# Exploring a minibinder's interface with a DUF6922 protein

The starting design is a helical minibinder of 65 residues, and modeling cannot say with confidence where it sits on its target. That target is a DUF6922 domain-containing protein from Bacteroidota, and the sequence used here may be just one domain of it.

Target sequence: MKEQTDQNRRVLVVQWKKLAEHSFEIFSSLKNFCENHPAYNYNTLNNYLSKRKIPFENDEIRIERKPVQHRSAQPDLPKHLFWEFDFDKMDWQRSYRTVIERVIERGLPAEWETMINFYSRKRVISALTEDIPYLTDHGMEAACTYFQLSKTQLKCYTRKLLRQEHWN

Starting binder: MTKQELINALREFLDEFERENAGGEKTFKKAAEMFPAFVKKYRLNRDQDEEGFRALRKLHAERFQ

Computed backbone of the complex, before any changes:
Amino acid sequence: MKEQTDQNRRVLVVQWKKLAEHSFEIFSSLKNFCENHPAYNYNTLNNYLSKRKIPFENDEIRIERKPVQHRSAQPDLPKHLFWEFDFDKMDWQRSYRTVIERVIERGLPAEWETMINFYSRKRVISALTEDIPYLTDHGMEAACTYFQLSKTQLKCYTRKLLRQEHWN
Amino acid sequence: MTKQELINALREFLDEFERENAGGEKTFKKAAEMFPAFVKKYRLNRDQDEEGFRALRKLHAERFQ
């Protein structure tokens, strides 16, 4: 059952009402919070937060569990784009150069959107300008059109000008 | 291999795909799964591989959608 394990993780958001220097803190869990702040009893807070589904709040503190609103651990991209890799074992964060290149070269518009939502627009543009060493002429044009970049901003274009490699 | 020769070879590939999937669904996913064998058969370089994949998607859509 589940799948929701990766998507349903929650963090604890804590607001300290009387301490400006610690106005907000985020903890991985209520248990972690209580370990760092032993004056707050885990069983008491857990029962409250689980039963009422509203923040715990008094004059000193506000405590709330929030779902993680981060990018998922894996983008929703089709396996056939990555046929030469072990798809189930891909490290999507470390493989960003390959993923971005493949989506630019082969992806449908919805898959471009998935890529951008997963990595952020800024990280995709940074990869194009600083990291990705090769795109076809078609891929360069698509990337420049989509992101409103000039070819001279792309690392792959600069590298193409310095090499003798040709495609016919 | 010229671009036109690549297109012609892809049409032959889709003829084979259609025969191998007679009576079943002829989704692009299935055609894409067969495409690596095409790349190996014709020894496509990196540019031809990417151009071929894009052309395959277009040709598949024209024939089966």
């Amino acid at each position: 059952m589940k799948e929701q394990t990766d998507q349903n993780r929650r963090v604890l958001v804590v607001q300290w009402k009387k301490l400006a220097e610690h106005s907000f803190e985020i903890f991985s869990s209520l248990k972690n919070f209580c370990e760092n702040h032993p004056a707050y009893n885990y069983n008491t807070l857990n029962n409250y937060l689980s039963k009422r589904k509203i923040p715990f709040e008094n004059d000193e503190i506000r405590i709330e569990r929030k779902p993680v609103q981060h990018r998922s651990a894996q983008p929703d991209l089709p396996k056939h784009l990555f046929w030469e890799f072990d798809f189930d074992k891909m490290d999507w964060q470390r493989s960003y150069r390959t993923v971005i290149e493949r989506v630019i070269e082969r992806g449908l518009p919805a898959e471009w959107e998935t890529m951008i939502n997963f990595y952020s627009r800024k990280r995709v543009i940074s990869a194009l300008t600083e990291d990705i060493p090769y795109l076809t002429d078609h891929g360069m044009e698509a990337a420049c059109t989509y992101f409103q970049l000039s070819k001279t901003q792309l690392k792959c274009y600069t590298r193409k000008l310095l090499r003798q490699e040709h495609w016919n | 291999m010229t671009k036109q020769e690549l297109i012609n070879a892809l049409r032959e590939f889709l003829d084979e795909f259609e025969r191998e999937n007679a009576g079943g669904e002829k989704t692009f996913k299935k055609a894409a799964e067969m495409f690596p064998a095409f790349v190996k058969k014709y020894r496509l370089n990196r540019d031809q591989d990417e151009e071929g994949f894009r052309a395959l998607r277009k040709l598949h859509a024209e024939r089966f959608q």

Every verdict on binding is a prediction from a modeled interface, with structures and outcomes alike computed rather than measured. Each mutant carries one mutation in the binder and is compared with the baseline, the best design up to that point.

## Helix 2 and the target's His80

Q: With glutamate in place of Lys29, does the mutant match, exceed or fall short of the starting design's binding?

A: It is predicted to exceed it. The binder now takes up a well-defined position, with Glu29 on its second helix just grazing the target's His80. The mutation swaps a positive charge for a negative one, but so faint a contact does not explain the gain. Glu29 is carried forward.

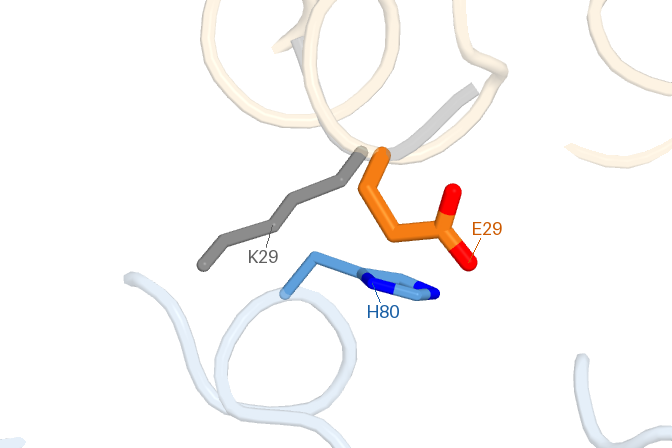
Glutamate in place of Lys29 near the target's His80, with the old side chain in gray, the new one in orange and target residues in blue. Only one of the repeated predictions is pictured each time, with dashes for its possible hydrogen bonds; the text goes by what most predictions agree on, which may be fewer bonds.

## Around the target's Arg106 and His80

Q: How does glutamate in place of Asp49 affect binding?

A: Positively, the prediction says. On the binder's third helix, either acid forms a salt bridge, a pairing of opposite charges, with the target's Arg106. Glutamate is one carbon longer and may reach its partner more comfortably. The gain comes even though the binder's Arg54 loses a hydrogen bond to the backbone of the target's Glu105. Glu49 joins the baseline.

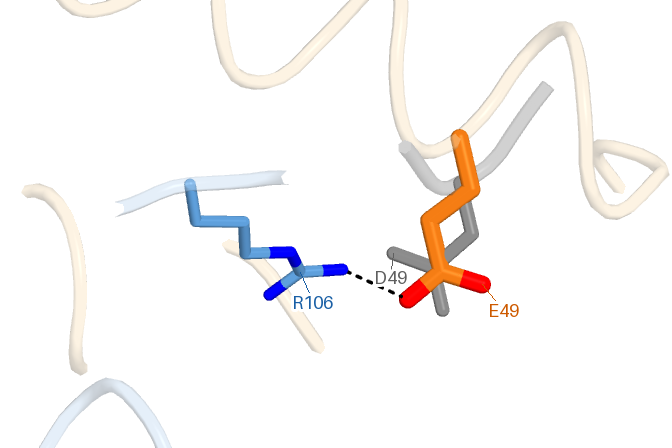
Glutamate in place of Asp49, beside the target's Arg106.

Q: Is valine in place of Phe53 likely to make the binder stickier?

A: No, it is predicted to be far less sticky. In the baseline, this helix 3 phenylalanine rests against the target's His80 and Arg106, whose flat side-chain groups suit an aromatic ring. Short, branched valine probably cannot cover the same surface, and the mutant has no reliable placement on the target. Phe53 stays.

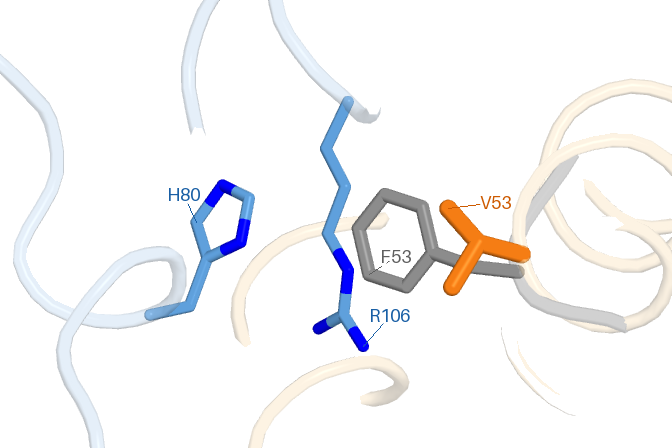
Valine in place of Phe53, overlaid on the baseline's pose with the target's His80 and Arg106.

Q: With leucine in place of Glu29, does binding hold, rise or fall?

A: Predicted binding falls a long way. Glu29 only brushes the target's His80, yet with leucine there the binder's position becomes uncertain. That light contact does not account for such a large loss, though a greasy side chain may be unwelcome at the fringe of the interface. The baseline keeps Glu29.

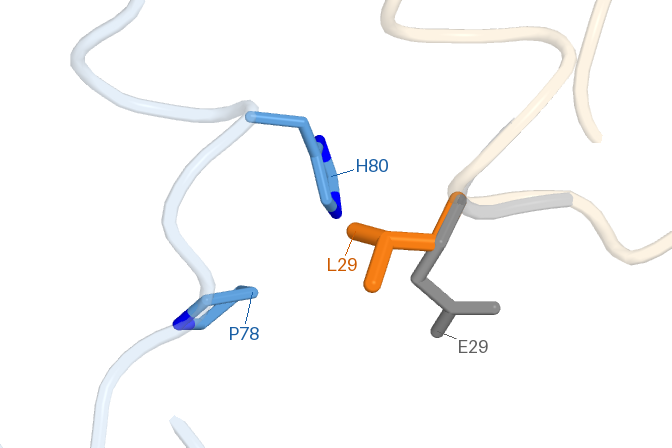
Leucine in place of Glu29, overlaid on the baseline's pose with the target's Pro78 and His80.

Q: What is the impact of glutamine in place of Phe53?

A: Strongly negative, by prediction. Glutamine reaches farther than valine, but the mutant again finds no convincing way to sit. A flexible, polar amide seems a poor substitute for the broad ring that lies against the target's His80 and Arg106. Phenylalanine remains.

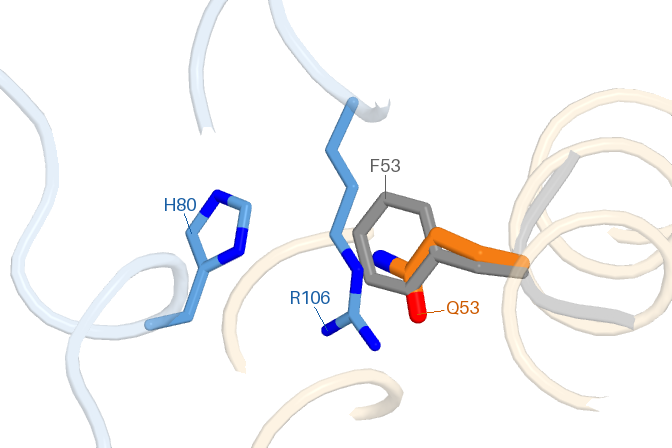
Glutamine in place of Phe53, laid onto the baseline's pose beside the target's His80 and Arg106.

## Helix 3 and the surface around the target's Glu105 and Arg106

Q: Should aspartate in place of Glu50 give the binder a tighter grip?

A: Yes, a tighter grip is predicted. The shorter acid keeps the salt bridge to the target's Arg106 and still touches its Glu105 and Thr136, though it no longer nestles against that arginine. It also lies near the target's negatively charged Glu101, in addition to Glu105, which looks unfavorable.

Its neighbors may supply the explanation. The binder's Glu49 gains a hydrogen bond to the target's Trp83 and settles against Arg106, while the binder's Phe53 now reaches the target's Leu81. Trimming one side chain plausibly lets the others fit more closely. Asp50 is carried forward.

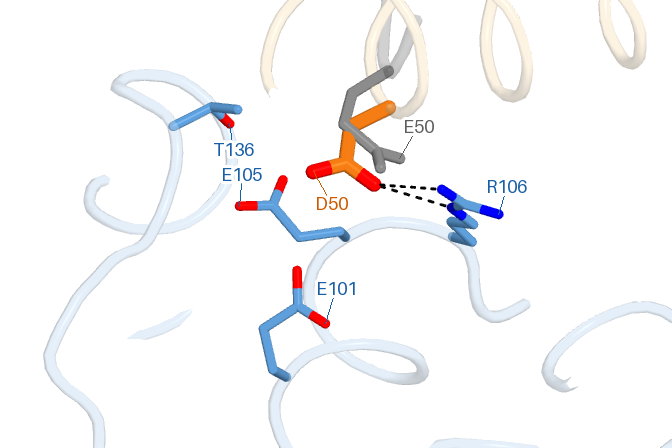
Aspartate in place of Glu50, among the target's Glu101, Glu105, Arg106 and Thr136.

Q: Does the mutant with lysine in place of Arg54 equal, beat or trail the baseline?

A: It trails far behind in predicted binding. The binder's Arg54 forms a salt bridge with the target's Glu105, once again hydrogen bonds to that residue's backbone, and leans on the target's His138. Lysine preserves the charge, yet the mutant cannot be placed with confidence. Arginine's flat, hydrogen-bonding tip probably matters as well, and Arg54 is kept.

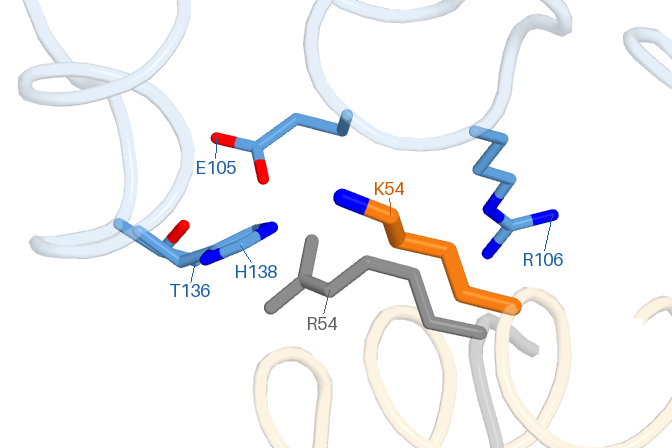
Lysine in place of Arg54, with the target's Glu105, Arg106, Thr136 and His138.

Q: What does histidine in place of Arg57 do to binding?

A: The computed effect is sharply negative. Farther along helix 3, Arg57 donates a hydrogen bond to the backbone of the target's Arg106 and lies against its Leu108. Histidine keeps the leucine contact but loses the hydrogen bond, presumably because it is too short to reach. Arg57 stays.

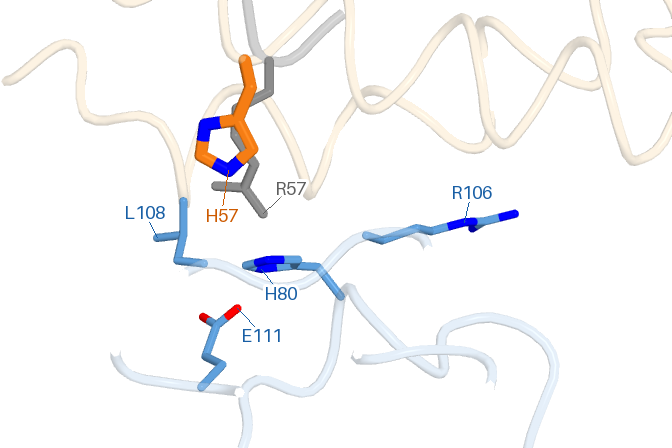
Histidine in place of Arg57, with the target's His80, Arg106, Leu108 and Glu111.

Q: Is the binder likely to stick better with arginine in place of Asp50?

A: No, it is expected to stick far less well. With the target's Glu101 and Glu105 nearby, a positive charge might seem attractive. But Asp50 pairs with the target's Arg106, and arginine would bring both repulsion and extra bulk to that spot. This may be why the mutant has no settled position. Asp50 remains.

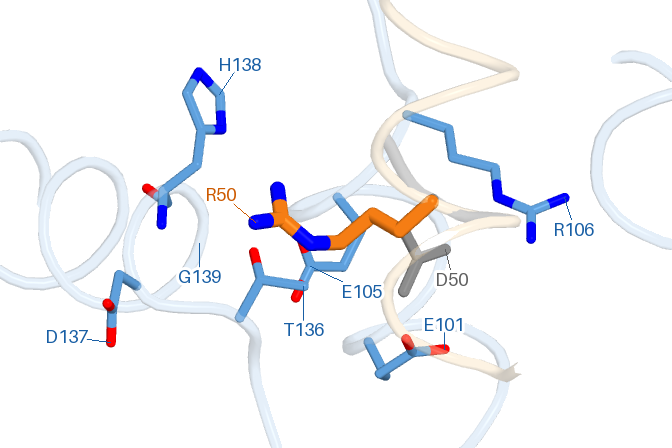
Arginine in place of Asp50, overlaid on the baseline's pose near the target's Glu101, Glu105, Arg106 and Thr136.

Q: With tyrosine in place of Glu49, is binding retained, improved or reduced?

A: It is predicted to be greatly reduced. The binder's Glu49 fits against the target's Trp83 and Arg106, hydrogen bonding to the first and forming a salt bridge with the second. Tyrosine is bulky and uncharged, so it likely disrupts this arrangement, and the modeled complex is no longer trustworthy. Glu49 is kept.

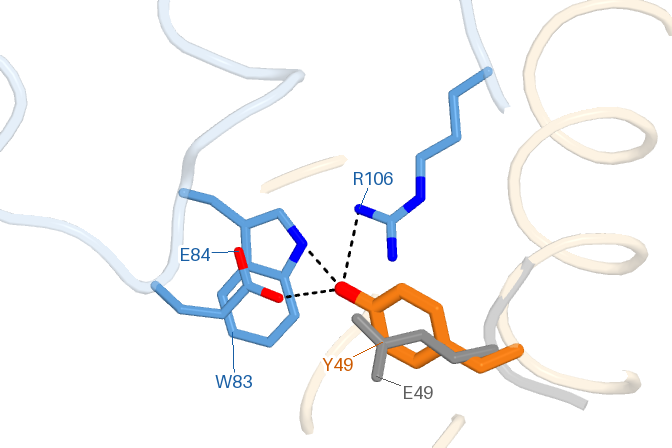
Tyrosine in place of Glu49, beside the target's Trp83, Glu84 and Arg106.

Q: How would you describe the effect of leucine in place of Arg57?

A: Strongly negative, according to the prediction. Leucine's side chain cannot hydrogen bond to the backbone of the target's Arg106. The binder shifts, with Leu57 meeting the target's Leu161 instead of Leu108, and the binder's Phe53 loses touch with the target's Leu81. Together with the histidine mutant, this suggests that the backbone bond is an important anchor. The baseline keeps Arg57.

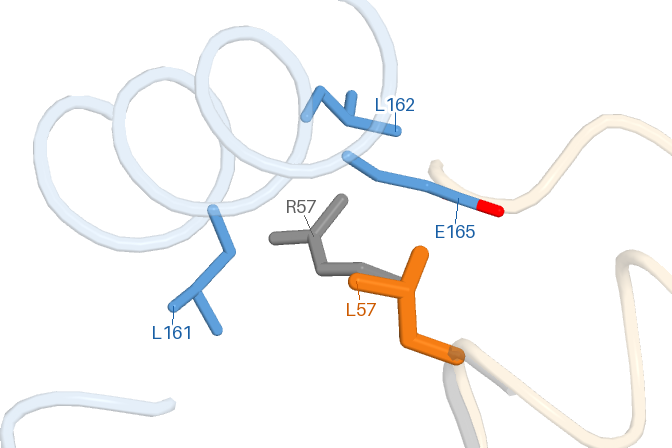
Leucine in place of Arg57, with the old binder laid onto the new pose near the target's Leu161, Leu162 and Glu165.

Q: Is leucine in place of Arg54 likely to strengthen the binder's hold?

A: No, the predicted hold is much weaker. Leucine can supply neither the salt bridge nor the backbone hydrogen bond that arginine makes with the target's Glu105, and no clear docking position emerges. Since lysine also fares poorly, the site appears to need arginine's charge and shape together. Arg54 stays.

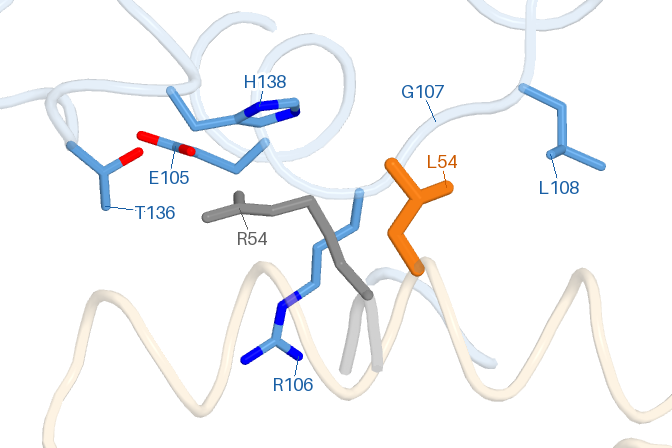
Leucine in place of Arg54, with target residues including Glu105, Thr136 and His138.

Q: Does glutamate in place of Phe53 leave binding level with, above or below the baseline's?

A: Far below, as modeled. In this baseline the ring touches the target's His80, Leu81 and Arg106. An acid could in principle pair with that arginine, but the mutant's placement is doubtful. As with valine and glutamine, the likely cost is the loss of a large aromatic surface. Phe53 remains.

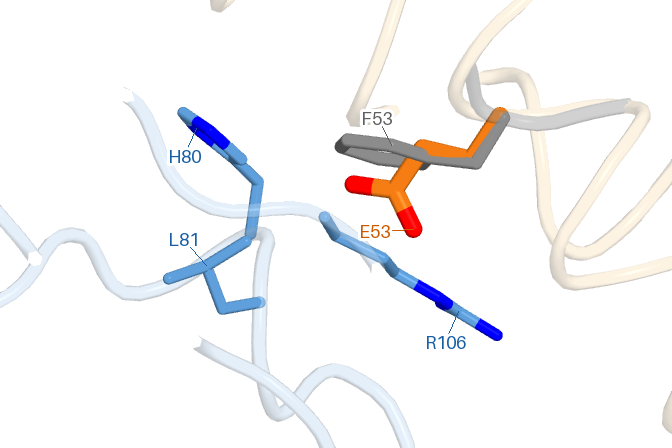
Glutamate in place of Phe53, overlaid on the baseline's pose with the target's His80, Leu81 and Arg106.

## Helix 3 and the target's Tyr134 and Thr136

Q: What impact does leucine in place of Asp47 have on binding?

A: A positive one is predicted. Near the beginning of helix 3, Asp47 hydrogen bonds to Tyr134 in a target loop. Leucine gives up that bond and rests against the target's Thr136, while the binder's Asp50 takes over as Tyr134's partner. The design may benefit from adding a nonpolar contact while the tyrosine stays hydrogen bonded. Leu47 enters the baseline.

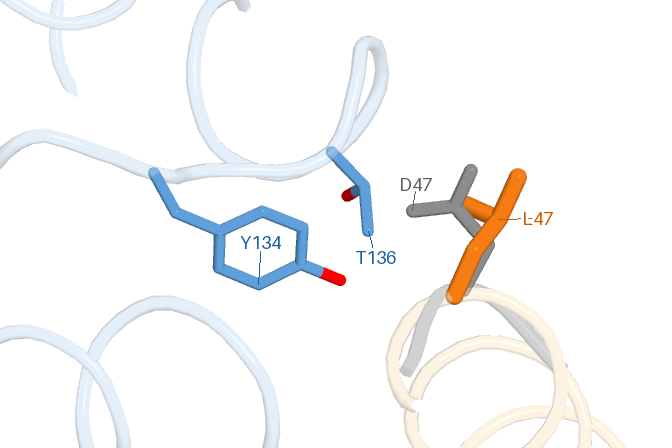
Leucine in place of Asp47, beside the target's Tyr134 and Thr136.

Q: Is glutamate in place of Leu47 likely to make the binder stickier?

A: No, predicted binding is about the same. Glutamate trades the contact with the target's Thr136 for one with its Tyr134 and forms a salt bridge with its Lys160. It also comes close to the negative charge of the target's Glu165, so the gains and costs may roughly cancel. Leu47 stays.

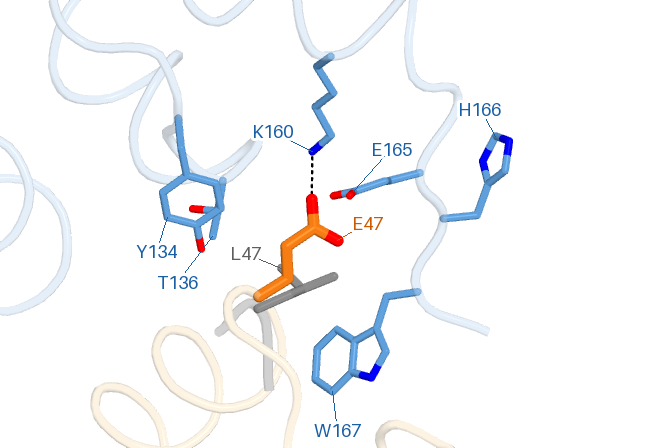
Glutamate in place of Leu47, with target residues including Tyr134, Thr136, Lys160 and Glu165.

Q: With histidine in place of Leu47, does the mutant match, exceed or fall short of the baseline?

A: It falls short in computed binding. Both side chains touch the target's Thr136, so the contacts alone do not explain the drop. A rigid, polar ring may simply fit that surface less well. Leucine is kept.

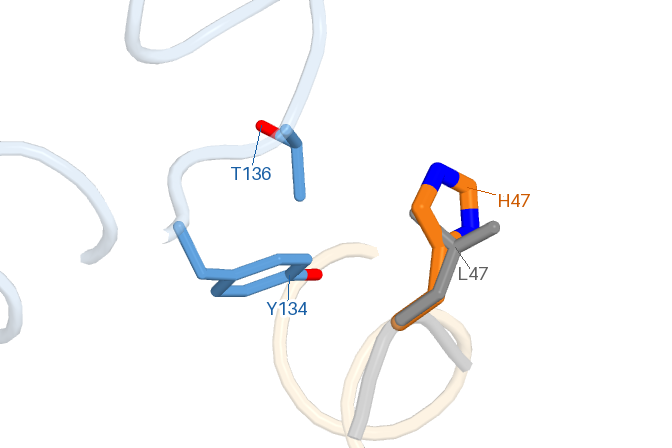
Histidine in place of Leu47, near the target's Tyr134 and Thr136.

Q: How does binding respond to glutamate in place of Asp50?

A: Negatively, the prediction says. Restoring the longer acid preserves the salt bridge with the target's Arg106 but loses the hydrogen bond to its Tyr134. The binder's Glu49 gives up its hydrogen bond to the target's Trp83 and its snug fit against Arg106, and the binder's Phe53 parts from the target's Leu81.

A new contact between the binder's Leu47 and the target's Glu165 apparently does not compensate. This mirrors the earlier shortening and supports the idea that aspartate helps its neighbors fit. Asp50 remains.

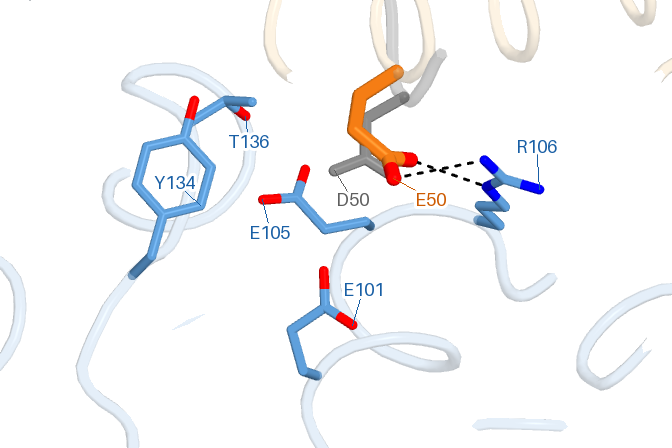
Glutamate in place of Asp50, among the target's Glu101, Glu105, Arg106, Tyr134 and Thr136.

## Helix 2 beside the target's His80 and Trp83

Q: Should arginine in place of Glu29 make the binder cling more tightly?

A: No, binding is expected to be roughly unchanged. Arginine skims the target's His80 just as glutamate does. Elsewhere, the binder's Phe53 loses contact with the target's Leu81, and its Arg54 loses the bond to the backbone of the target's Glu105, at no evident cost. Since either charge works here, charge alone is unlikely to explain glutamate's earlier advantage over lysine. Glu29 stays.

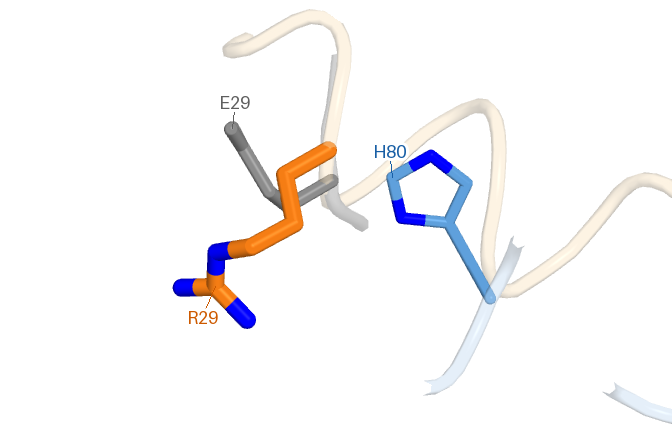
Arginine in place of Glu29, near the target's His80.

Q: With tryptophan in place of Pro36, does binding hold, rise or fall?

A: It is predicted to fall. Pro36 on helix 2 sits against the target's Trp83, and so does the new tryptophan, which leaves the cause unclear. Proline's compact ring often fits well on an aromatic face, and a much larger side chain may be harder to accommodate. Pro36 is kept.

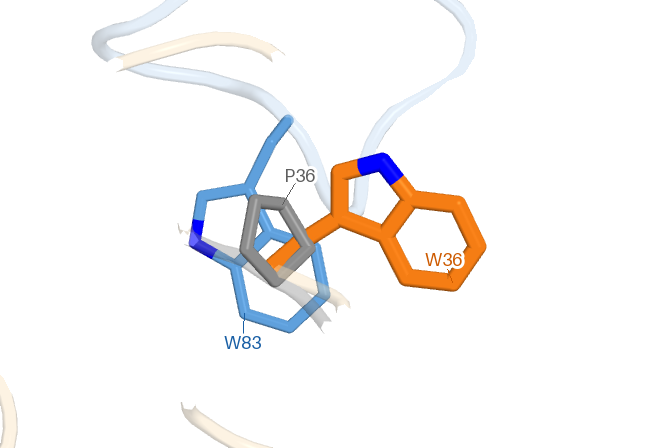
Tryptophan in place of Pro36, beside the target's Trp83.

## The whole interface

The best design of the series has glutamate in place of Lys29, leucine in place of Asp47, glutamate in place of Asp49 and aspartate in place of Glu50. Its predicted binding is far better than the starting design's, and its interface is modeled with confidence.

Final binder: MTKQELINALREFLDEFERENAGGEKTFEKAAEMFPAFVKKYRLNRLQEDEGFRALRKLHAERFQ

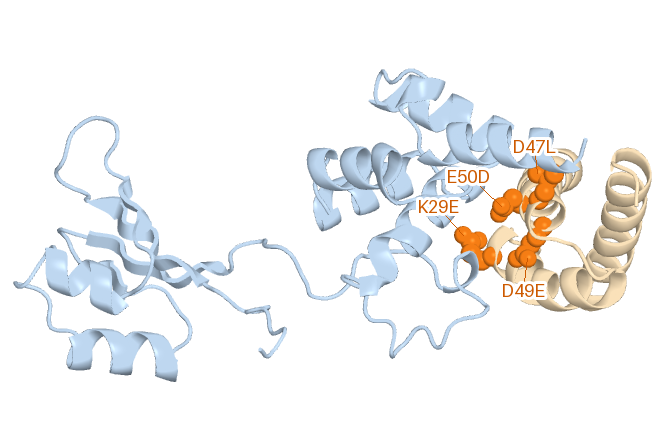
The final complex, with the target in pale blue, the binder in pale orange and the side chains that differ from the start as orange spheres.

The predictions favor a binder whose third helix gathers around the target's Arg106. On the binder, Glu49 and Asp50 both pair with its charge, Phe53 lies against it, and Arg57 hydrogen bonds to its backbone. The length of each acid matters. Glutamate is preferred at position 49, where it also reaches the target's Trp83, and aspartate at position 50, where it bonds to the target's Tyr134 and seems to leave room for its neighbors.

Among the side chains tried, the predictions strongly favor phenylalanine's aromatic ring at binder position 53 and arginine at both 54 and 57. In the final model, Arg54 engages the target's Glu105 and also hydrogen bonds to its Thr136 and His138. The edges allow more choice: leucine or glutamate at binder position 47, and glutamate or arginine at 29. At 36, compact proline is preferred to tryptophan.

The changes predicted to cost most are removing the ring at 53, replacing either arginine (even with lysine at 54), putting tyrosine at 49 or arginine at 50, and placing leucine at 29. Lysine at 29 and aspartate or histidine at 47 are also disfavored. As modeled, this target asks for more than matching charges: it favors side chains whose length and shape let the whole helix fit.